# Substitutions in a nanobody designed against an Lrp/AsnC family regulator

The target is an archaeal transcriptional regulator of the Lrp/AsnC family.

Target sequence: MVVGYILIKTEAAKEHSVYERLKHIEEVVEVHALFGEYDFIVKLEAEDFNKLGEIVVDKIRAIDGVKDTETLTGPDTLSF

Starting nanobody, numbered sequentially along the chain: EVQLQASGGGLVQAGGSLRLSCAASGRTSRIAYTAWFRQAPGKEREFVTAINWSGGSTSYTDSVKGRFTISRDNAKNTVYLEMNSLKPEDTAVYYCATLRVQTNFPLTEEDDYHYWGQGTQVTVSS

Folding the sequences together gives this model.
Amino acid sequence: MVVGYILIKTEAAKEHSVYERLKHIEEVVEVHALFGEYDFIVKLEAEDFNKLGEIVVDKIRAIDGVKDTETLTGPDTLSF
Amino acid sequence: EVQLQASGGGLVQAGGSLRLSCAASGRTSRIAYTAWFRQAPGKEREFVTAINWSGGSTSYTDSVKGRFTISRDNAKNTVYLEMNSLKPEDTAVYYCATLRVQTNFPLTEEDDYHYWGQGTQVTVSS
């Protein structure tokens, strides 16, 4: 299992409908509303990084009202 | 998916107490929040309380604050609603519901929740 964090910009007035779509994506485990340039940060859990990328492209970016995304990932075993 | 079983309702005199249970089965590792809603005769279903399974934070609608307490038992995958100082206005069918996503959004609407149990009747006589 790998973890990715996705920053999401939405079109104006689409925040609620995008949220509704996001919470129904199987791999989405957290959705948090933000103030600032991005409207949401989403935590994904996926089988591997290839599957994570597919979820972003096929399920998140495909949502009507999603304007842009930025994907943030880290190594599986990194600890500080 | 998740199956929910609400129980513990009954008939009670005003000022009395009841404890409701919401037992979860199936894919319970994905429960982020459990909530109680209630529906009085002729009214829309309304939010009562919720608990976050991560960290245990709780929220309550104003009319039940100080009288109702939500709690959880992770080992039994069960959420409880302790209802004290019951009033006739608390008469309703009580439903439990779960959400599988952690969020900082308000969670007081029916469509915020993924899975719903069958209701349990609470009747408070004067």

Every structure and effect described here comes from computational prediction, and none has been measured.

## 1. p.Arg100His

With p.Arg100His in CDR3, the modelled interface improves over that of the starting design, and this variant becomes the reference. Arg100 donates hydrogen bonds to the backbone of target Lys23, His24 and Ile25, whereas the shorter histidine only grazes target Val28 and Val29. Binder Asp112 also loses its backbone hydrogen bond to target Lys23. Since bonds are lost, the contacts do not explain the gain.

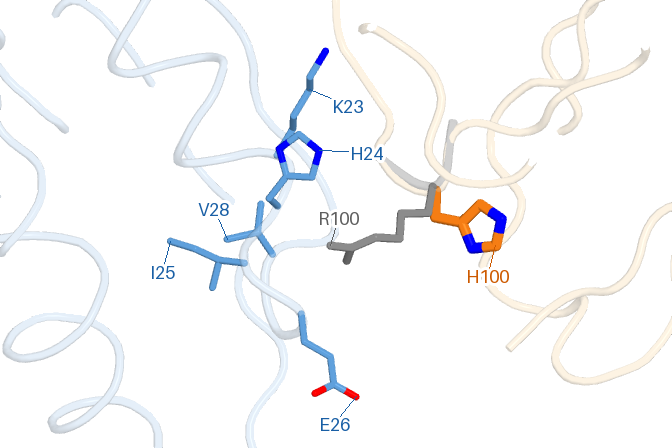
The p.Arg100His site with target Lys23, His24, Ile25, Glu26 and Val28, showing the old side chain in gray, the new one in orange and target residues in blue. Here and below, any dashes link polar atoms that lie close in one sampled model; some don't hold up in repeat predictions, and the text doesn't count them.

## 2. p.Phe105Leu and p.Asp111Ser

The variant combining p.Phe105Leu and p.Asp111Ser, both in CDR3, is predicted to bind better and becomes the reference. Leu105 keeps the phenylalanine's nonpolar contacts with target Tyr19 and Ala33 but no longer reaches Phe40. Ser111, like the aspartate, bonds through its backbone to target Lys23, and binder Asn104 gains a backbone hydrogen bond to target His32.

Leucine may fit the surface more easily, or removing an acid may ease repulsion from nearby target Glu20. Neither substitution can be credited alone.

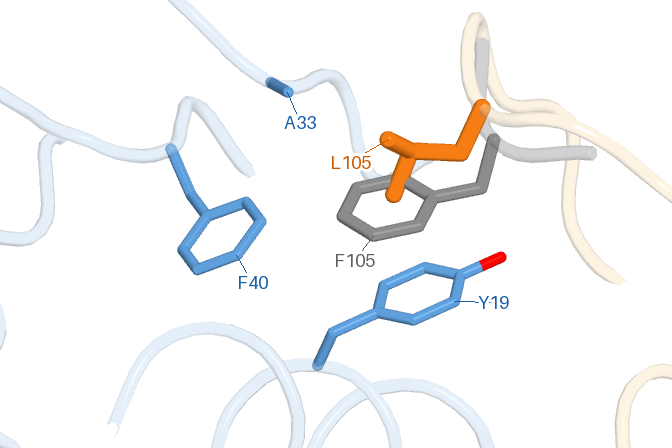
The p.Phe105Leu site with target Tyr19, Ala33 and Phe40.

## 3. p.Gln102Asn

The modelled interface deteriorates sharply with p.Gln102Asn in CDR3, so the reference keeps glutamine. Both residues form backbone-to-backbone hydrogen bonds with target Val29 and Val31, as neighboring strands do in a sheet. Asparagine, one methylene shorter, loses the contact with the target's Glu30, although binder Val101 gains one with target Val28. This suggests that the fit of the side chain matters even where the backbone supplies the hydrogen bonds.

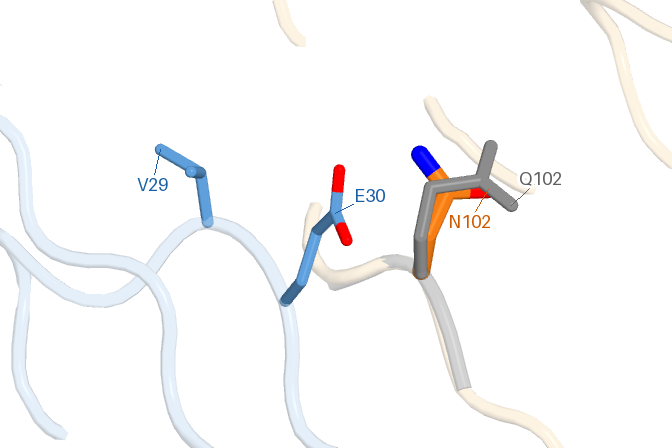
The p.Gln102Asn site with target Val29 and Glu30.

## 4. p.His114Asn

The CDR3 variant p.His114Asn is predicted to bind worse and is set aside. Asparagine preserves the histidine's hydrogen bond to the backbone of Lys23 in the target helix, but loses the ring's contact with target His24. Binder Gln102 and Ser111 lose their contacts with target Glu30 and Lys23, respectively, while binder His100 and Val101 gain contacts with target Ile25 and Val28. The small amide may support the loop against the helix less well than the ring does.

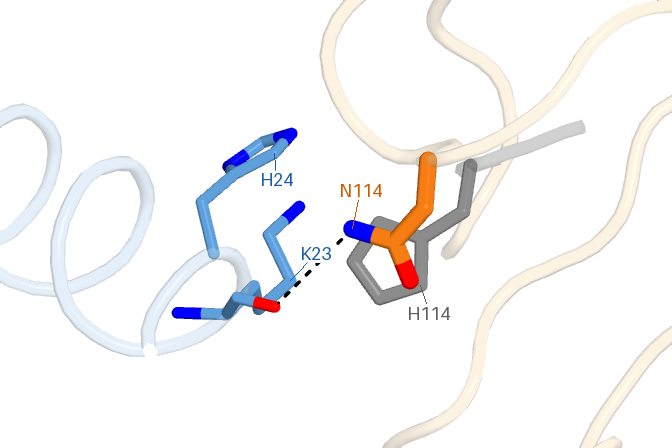
The p.His114Asn site with target Lys23 and His24.

## 5. p.Arg30Phe

In CDR1, p.Arg30Phe makes the modelled interface deteriorate greatly, and arginine stays. Arg30 donates hydrogen bonds to the backbone of Glu26 and Val28 in a target loop. Phenylalanine has no side-chain donor and finds no lasting contact. Exposed backbone carbonyls beside an acidic residue suit a long, positively charged side chain, and losing that match probably accounts for the result.

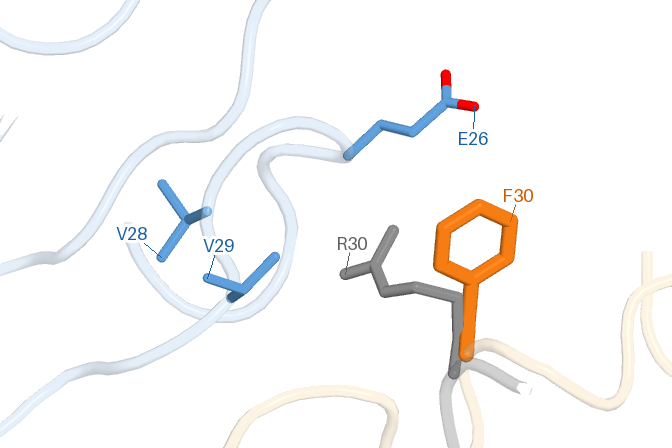
The p.Arg30Phe site with target Glu26, Val28 and Val29.

## 6. p.Gly55Asp

Predicted binding is essentially unchanged by p.Gly55Asp in CDR2, and the reference retains glycine. Neither residue makes a steady contact with the target. The added side chain and negative charge apparently lie too far from the interface to matter.

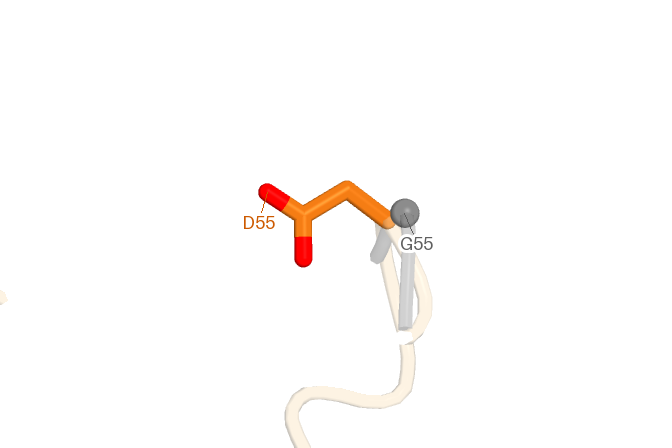
The p.Gly55Asp site, with no target residue close enough to be drawn.

## 7. p.Val101Ile

The modelled interface improves with p.Val101Ile in CDR3, making this variant the new reference. Valine lies against target Lys23, Glu30 and Val31. Isoleucine keeps Lys23 and Val31, gives up Glu30, and reaches Tyr19, Val28 and Val29. Binder Leu99 and His114 also settle against target Lys23, while binder Asp112 loses its salt bridge to that lysine.

Isoleucine retains valine's branched shape and adds one carbon. It probably fills the largely nonpolar space between the target's helix and strand more completely.

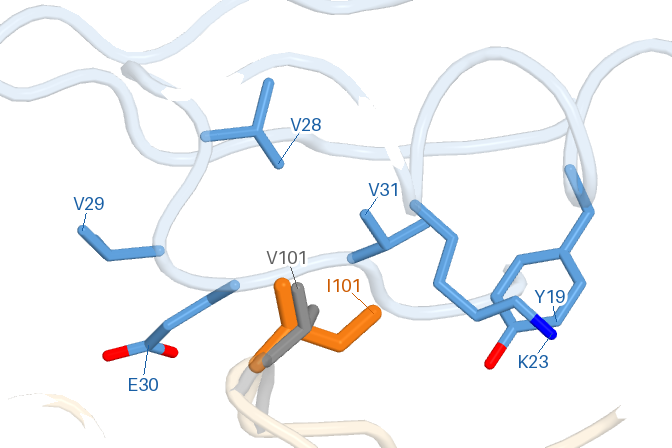
The p.Val101Ile site with target Tyr19, Lys23, Val28, Val29, Glu30 and Val31.

## 8. p.Leu99Ser

With p.Leu99Ser in CDR3, the nanobody is predicted to bind worse, so leucine is kept. Leu99 rests against target Lys23, whose long hydrocarbon stem can serve as a nonpolar surface, but serine makes no steady contact. Binder His114 also stops resting on that lysine, and binder Ile101 trades target Tyr19 for Glu30.

Binder Ser111 gains a hydrogen bond to target Glu20, and the Asp112 salt bridge to target Lys23 returns. These polar gains apparently fail to repay the lost packing.

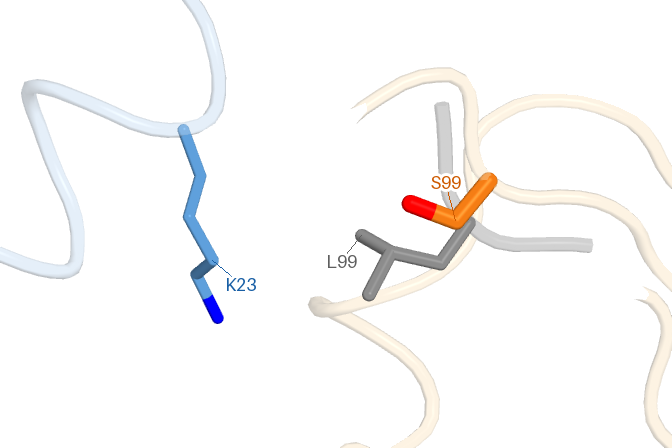
The p.Leu99Ser site with target Lys23.

## 9. p.His100Arg

Restoring the original CDR3 residue with p.His100Arg leaves the modelled interface about as good as before, and histidine remains in the reference. His100 only brushes target Val28, while arginine hydrogen-bonds to the backbone of target Ile25 and Glu26. Binder Arg30 also gains a salt bridge to target Glu26.

The added bonds bring no clear benefit. Histidine's advantage in the first variant does not reappear here, so it may depend on the surrounding residues.

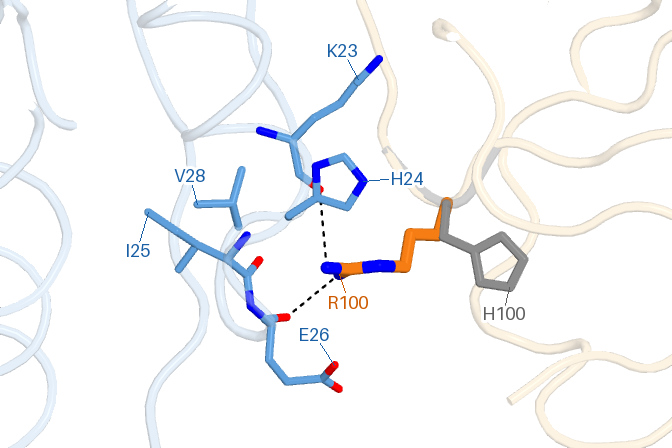
The p.His100Arg site with target Lys23, His24, Ile25, Glu26 and Val28.

## 10. p.Gln102Trp

The modelled interface deteriorates with p.Gln102Trp, which is not carried forward. Tryptophan keeps both the backbone pairing with target Val29 and Val31 and the contact with Glu30. The only loss is elsewhere, where binder His114 no longer lies against target Lys23, so the local contacts explain little. Taken with the asparagine variant, the result suggests that glutamine's length and flexibility suit this strand better than a shorter amide or a bulky ring.

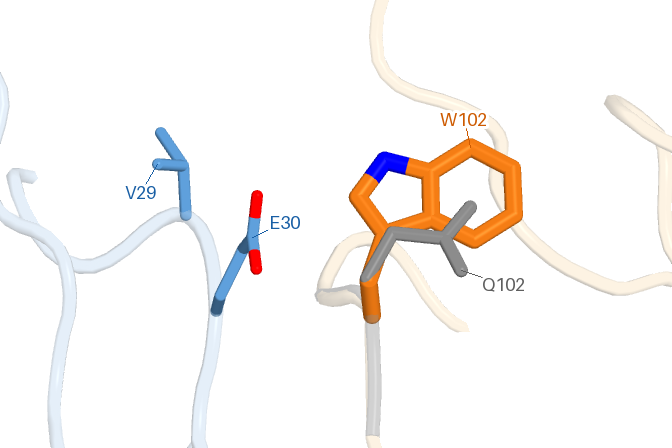
The p.Gln102Trp site with target Val29 and Glu30.

## 11. p.His100Arg and p.Leu107Ile

Together, p.His100Arg and p.Leu107Ile in CDR3 are predicted to bind about as well as the reference, and neither is adopted. In place of histidine's light touch on target Val28, Arg100 bonds to the backbone of target His24 and forms a salt bridge with Glu26. Neither leucine nor isoleucine at binder position 107 has a steady target contact.

Binder Arg30 and Asp112 gain salt bridges to target Glu26 and Lys23, respectively, while binder Leu99 leaves Lys23. Such bridges may yield little because charged groups already interact well with water.

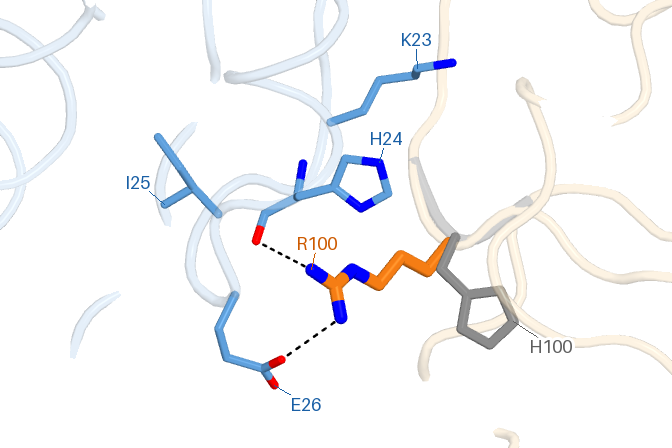
The p.His100Arg site with target Lys23, His24, Ile25 and Glu26.

## 12. p.Leu105Pro

The variant p.Leu105Pro is predicted to bind far worse and is discarded. Leu105 covers target Tyr19 and Ala33, but with proline the complex cannot be modelled reliably, so no new contacts can be assigned. Proline has less reach, lacks a backbone NH and restricts the chain's geometry. It may distort the stretch of CDR3 that follows the target strand.

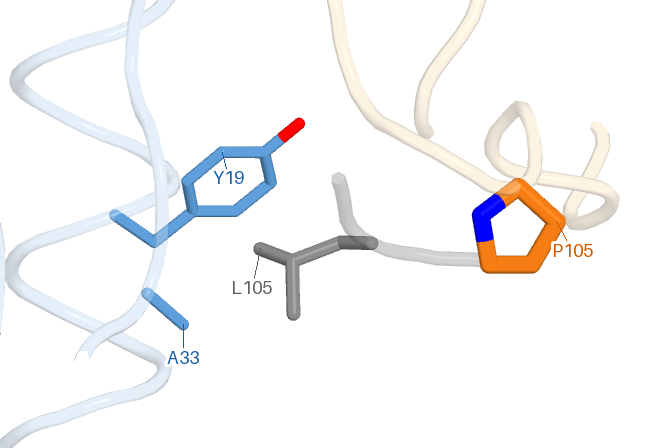
The p.Leu105Pro site with target Tyr19 and Ala33, with the variant superimposed on the reference pose.

## 13. p.Asn104His and p.Ser111Lys

A large deterioration of the modelled interface follows p.Asn104His and p.Ser111Lys in CDR3, and the reference stands. His104 keeps the asparagine's interactions with target His32 and the backbone of Ala33, adding a further hydrogen bond to His32 and close contact with Ala33. Lys111 exchanges serine's backbone bond to target Lys23 for a hydrogen bond to His16 and a salt bridge to Glu20.

Binder Leu99 loses contact with target Lys23 as Asp112 regains its salt bridge there. The richer contacts do not explain so large a decline, and neither substitution can be singled out.

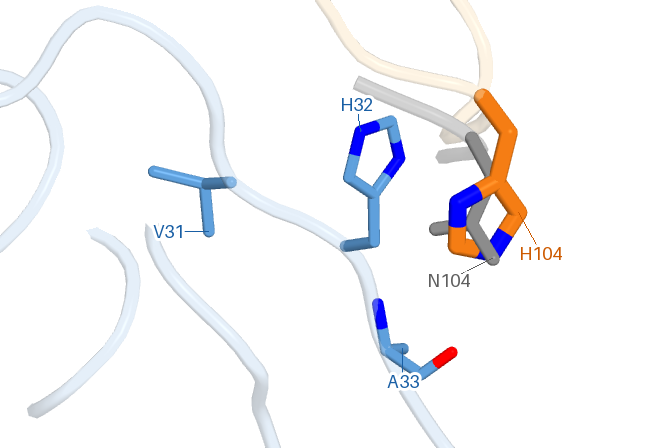
The p.Asn104His site with target Val31, His32 and Ala33.

## 14. p.Leu107Gly

With p.Leu107Gly, the nanobody is predicted to bind much worse, so leucine stays. Neither residue has a steady target contact, yet the interface shifts. Binder Leu99 and Ser111 lose their contacts with target Lys23, and binder Ile101 loses target Tyr19. Binder Thr103 gains a hydrogen bond to that tyrosine, and the Asp112 salt bridge returns.

Isoleucine was tolerated here alongside p.His100Arg. A bulky nonpolar side chain may therefore hold CDR3 in shape, whereas flexible glycine leaves it unsupported.

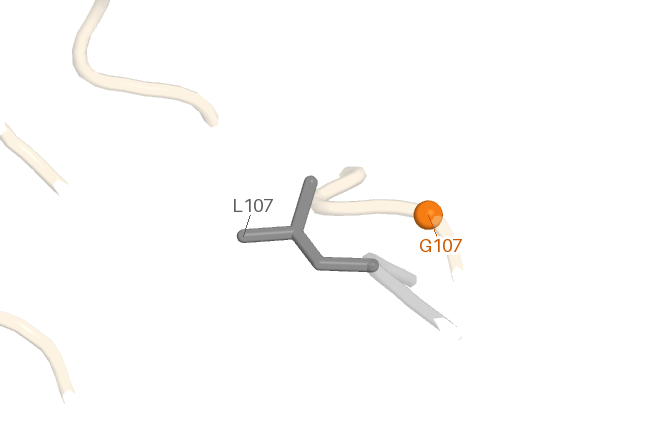
The p.Leu107Gly site, with no target residue near enough to be shown.

## 15. p.Ser111Gly

The modelled interface is essentially unaffected by p.Ser111Gly, and serine is retained. Glycine makes the same backbone hydrogen bond to target Lys23. Because that bond needs no side chain, the serine hydroxyl appears dispensable. Glycine is thus tolerated at this CDR3 position although costly at nearby position 107.

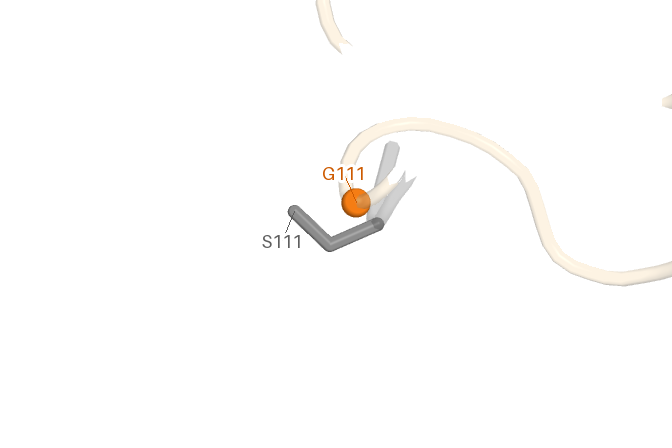
The p.Ser111Gly site, with no target residue within drawing range.

## 16. p.Arg30His and p.His100Gln

The pairing of p.Arg30His in CDR1 with p.His100Gln in CDR3 is predicted to bind worse and is dropped. His30 loses the arginine's bonds to the backbone of target Glu26 and Val28 and only skims Glu45. Gln100 lacks even histidine's faint contact with target Val28. Binder Ile101 and His114 also lose packing against target Tyr19 and Lys23, respectively.

Losing Arg30 is a plausible cause, given the phenylalanine variant, but the two substitutions are not separated here.

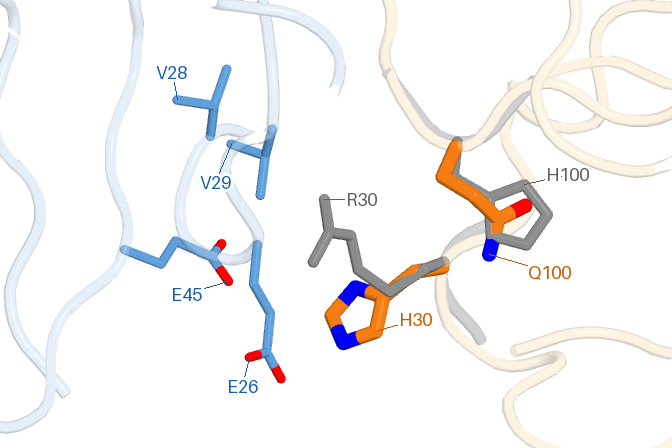
The p.Arg30His and p.His100Gln sites with target Glu26, Val28, Val29 and Glu45.

## 17. p.Leu105Tyr and p.His114Phe

The modelled interface deteriorates markedly with p.Leu105Tyr and p.His114Phe in CDR3, and neither is kept. Tyr105 adds target Phe40 to leucine's contacts with Tyr19 and Ala33. Phe114 lies against target Lys23 and His24 but cannot supply histidine's hydrogen bond to the Lys23 backbone.

Binder His100 now bonds to that backbone and Asn104 touches target Ala33, while binder Leu99 and Ile101 lose target Lys23 and Tyr19, respectively. Either larger ring could be disturbing the fit along the helix.

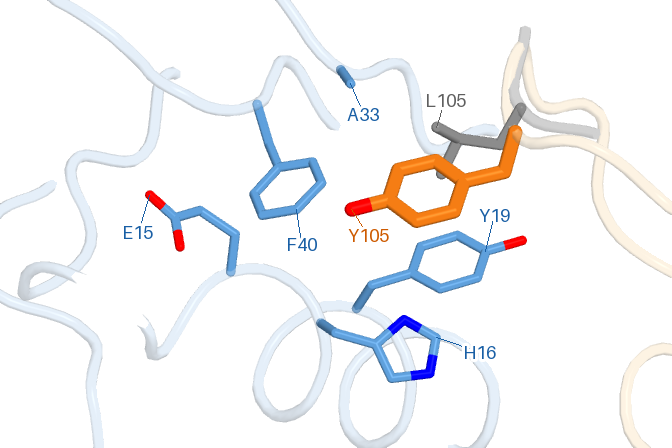
The p.Leu105Tyr site with target Glu15, His16, Tyr19, Ala33 and Phe40.

## 18. p.His114Trp

On its own, p.His114Trp is predicted to bind far worse, leaving histidine in place. Tryptophan lies against target Lys23 and His24 and hydrogen-bonds to His24, but the bond to the Lys23 backbone disappears. Binder Leu99 loses target Lys23, and binder Ile101 loses target Tyr19 and Val28, although the Asp112 salt bridge returns.

Histidine seems to offer a useful combination at this position. Asparagine keeps the backbone bond without the ring's packing, while the larger rings pack but lose that bond.

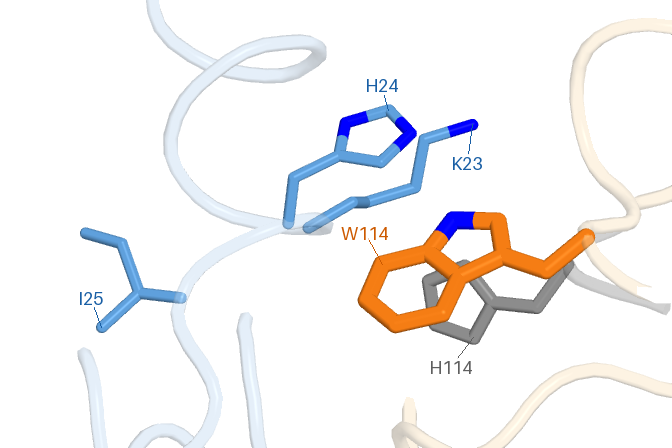
The p.His114Trp site with target Lys23, His24 and Ile25.

## 19. p.Asn104Phe

With p.Asn104Phe, the modelled interface deteriorates severely, and the reference is unchanged. Asn104 lies against target His32, bonds to it through its own backbone, and hydrogen-bonds to the backbone of Ala33. The phenylalanine variant yields no trustworthy arrangement of the complex. Its ring cannot replace the amide's hydrogen bond and may be too bulky, which would also fit the poor result of the variant containing His104.

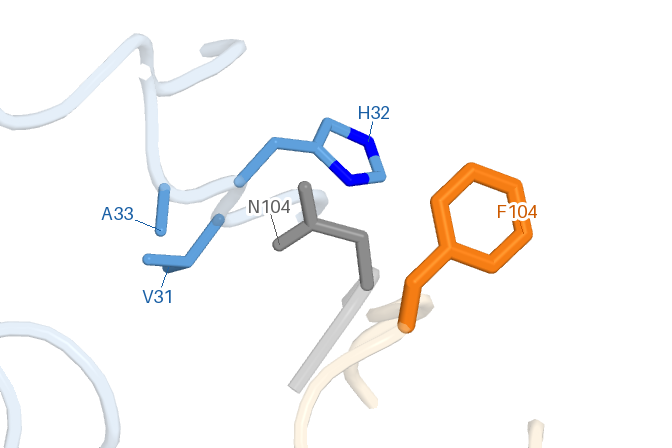
The p.Asn104Phe site with target Val31, His32 and Ala33.

## What this target wants from a binder

The best design is variant 7, carrying p.Arg100His, p.Val101Ile, p.Phe105Leu and p.Asp111Ser. It is predicted to bind far better than the starting nanobody, and its interface is modelled with confidence.

Final sequence: EVQLQASGGGLVQAGGSLRLSCAASGRTSRIAYTAWFRQAPGKEREFVTAINWSGGSTSYTDSVKGRFTISRDNAKNTVYLEMNSLKPEDTAVYYCATLHIQTNLPLTEESDYHYWGQGTQVTVSS

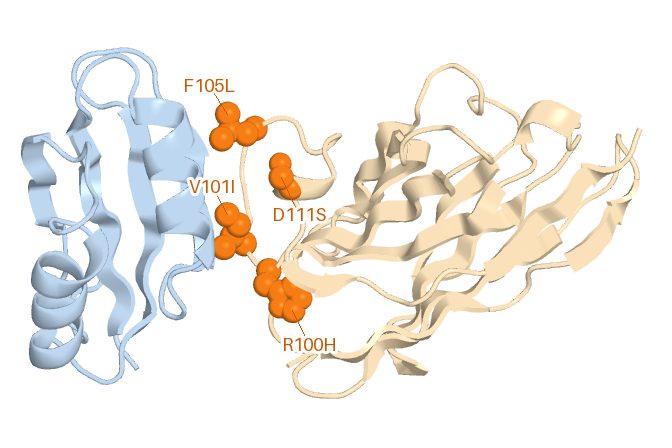
The final complex, with the target in pale blue, the binder in pale orange and the side chains that differ from the start as orange spheres.

The predictions favor a CDR3 that follows the target strand from Val29 to Ala33, held by hydrogen bonds from binder Gln102, Thr103 and Asn104. Glutamine at 102 and asparagine at 104 fare best among the residues tried. Beside them, the models favor medium-sized nonpolar side chains: binder Ile101 between helix and strand, Leu99 against target Lys23, and Leu105 over target Tyr19 and Ala33, though Leu105 was introduced only together with Ser111.

Binder Arg30 and His114 supply favored hydrogen bonds to the target backbone, and position 107 appears to need nonpolar bulk despite making no steady contact. There is more freedom at binder positions 55, 100 and 111, which accept aspartate, arginine and glycine, respectively.

The predictions argue against removing Arg30, shrinking the side chains at 99, 102, 107 or 114, placing bulky rings at 102, 104 or 114, and putting proline at 105. They also give little reward for extra salt bridges, particularly when these come with lost packing around target Tyr19 and Lys23.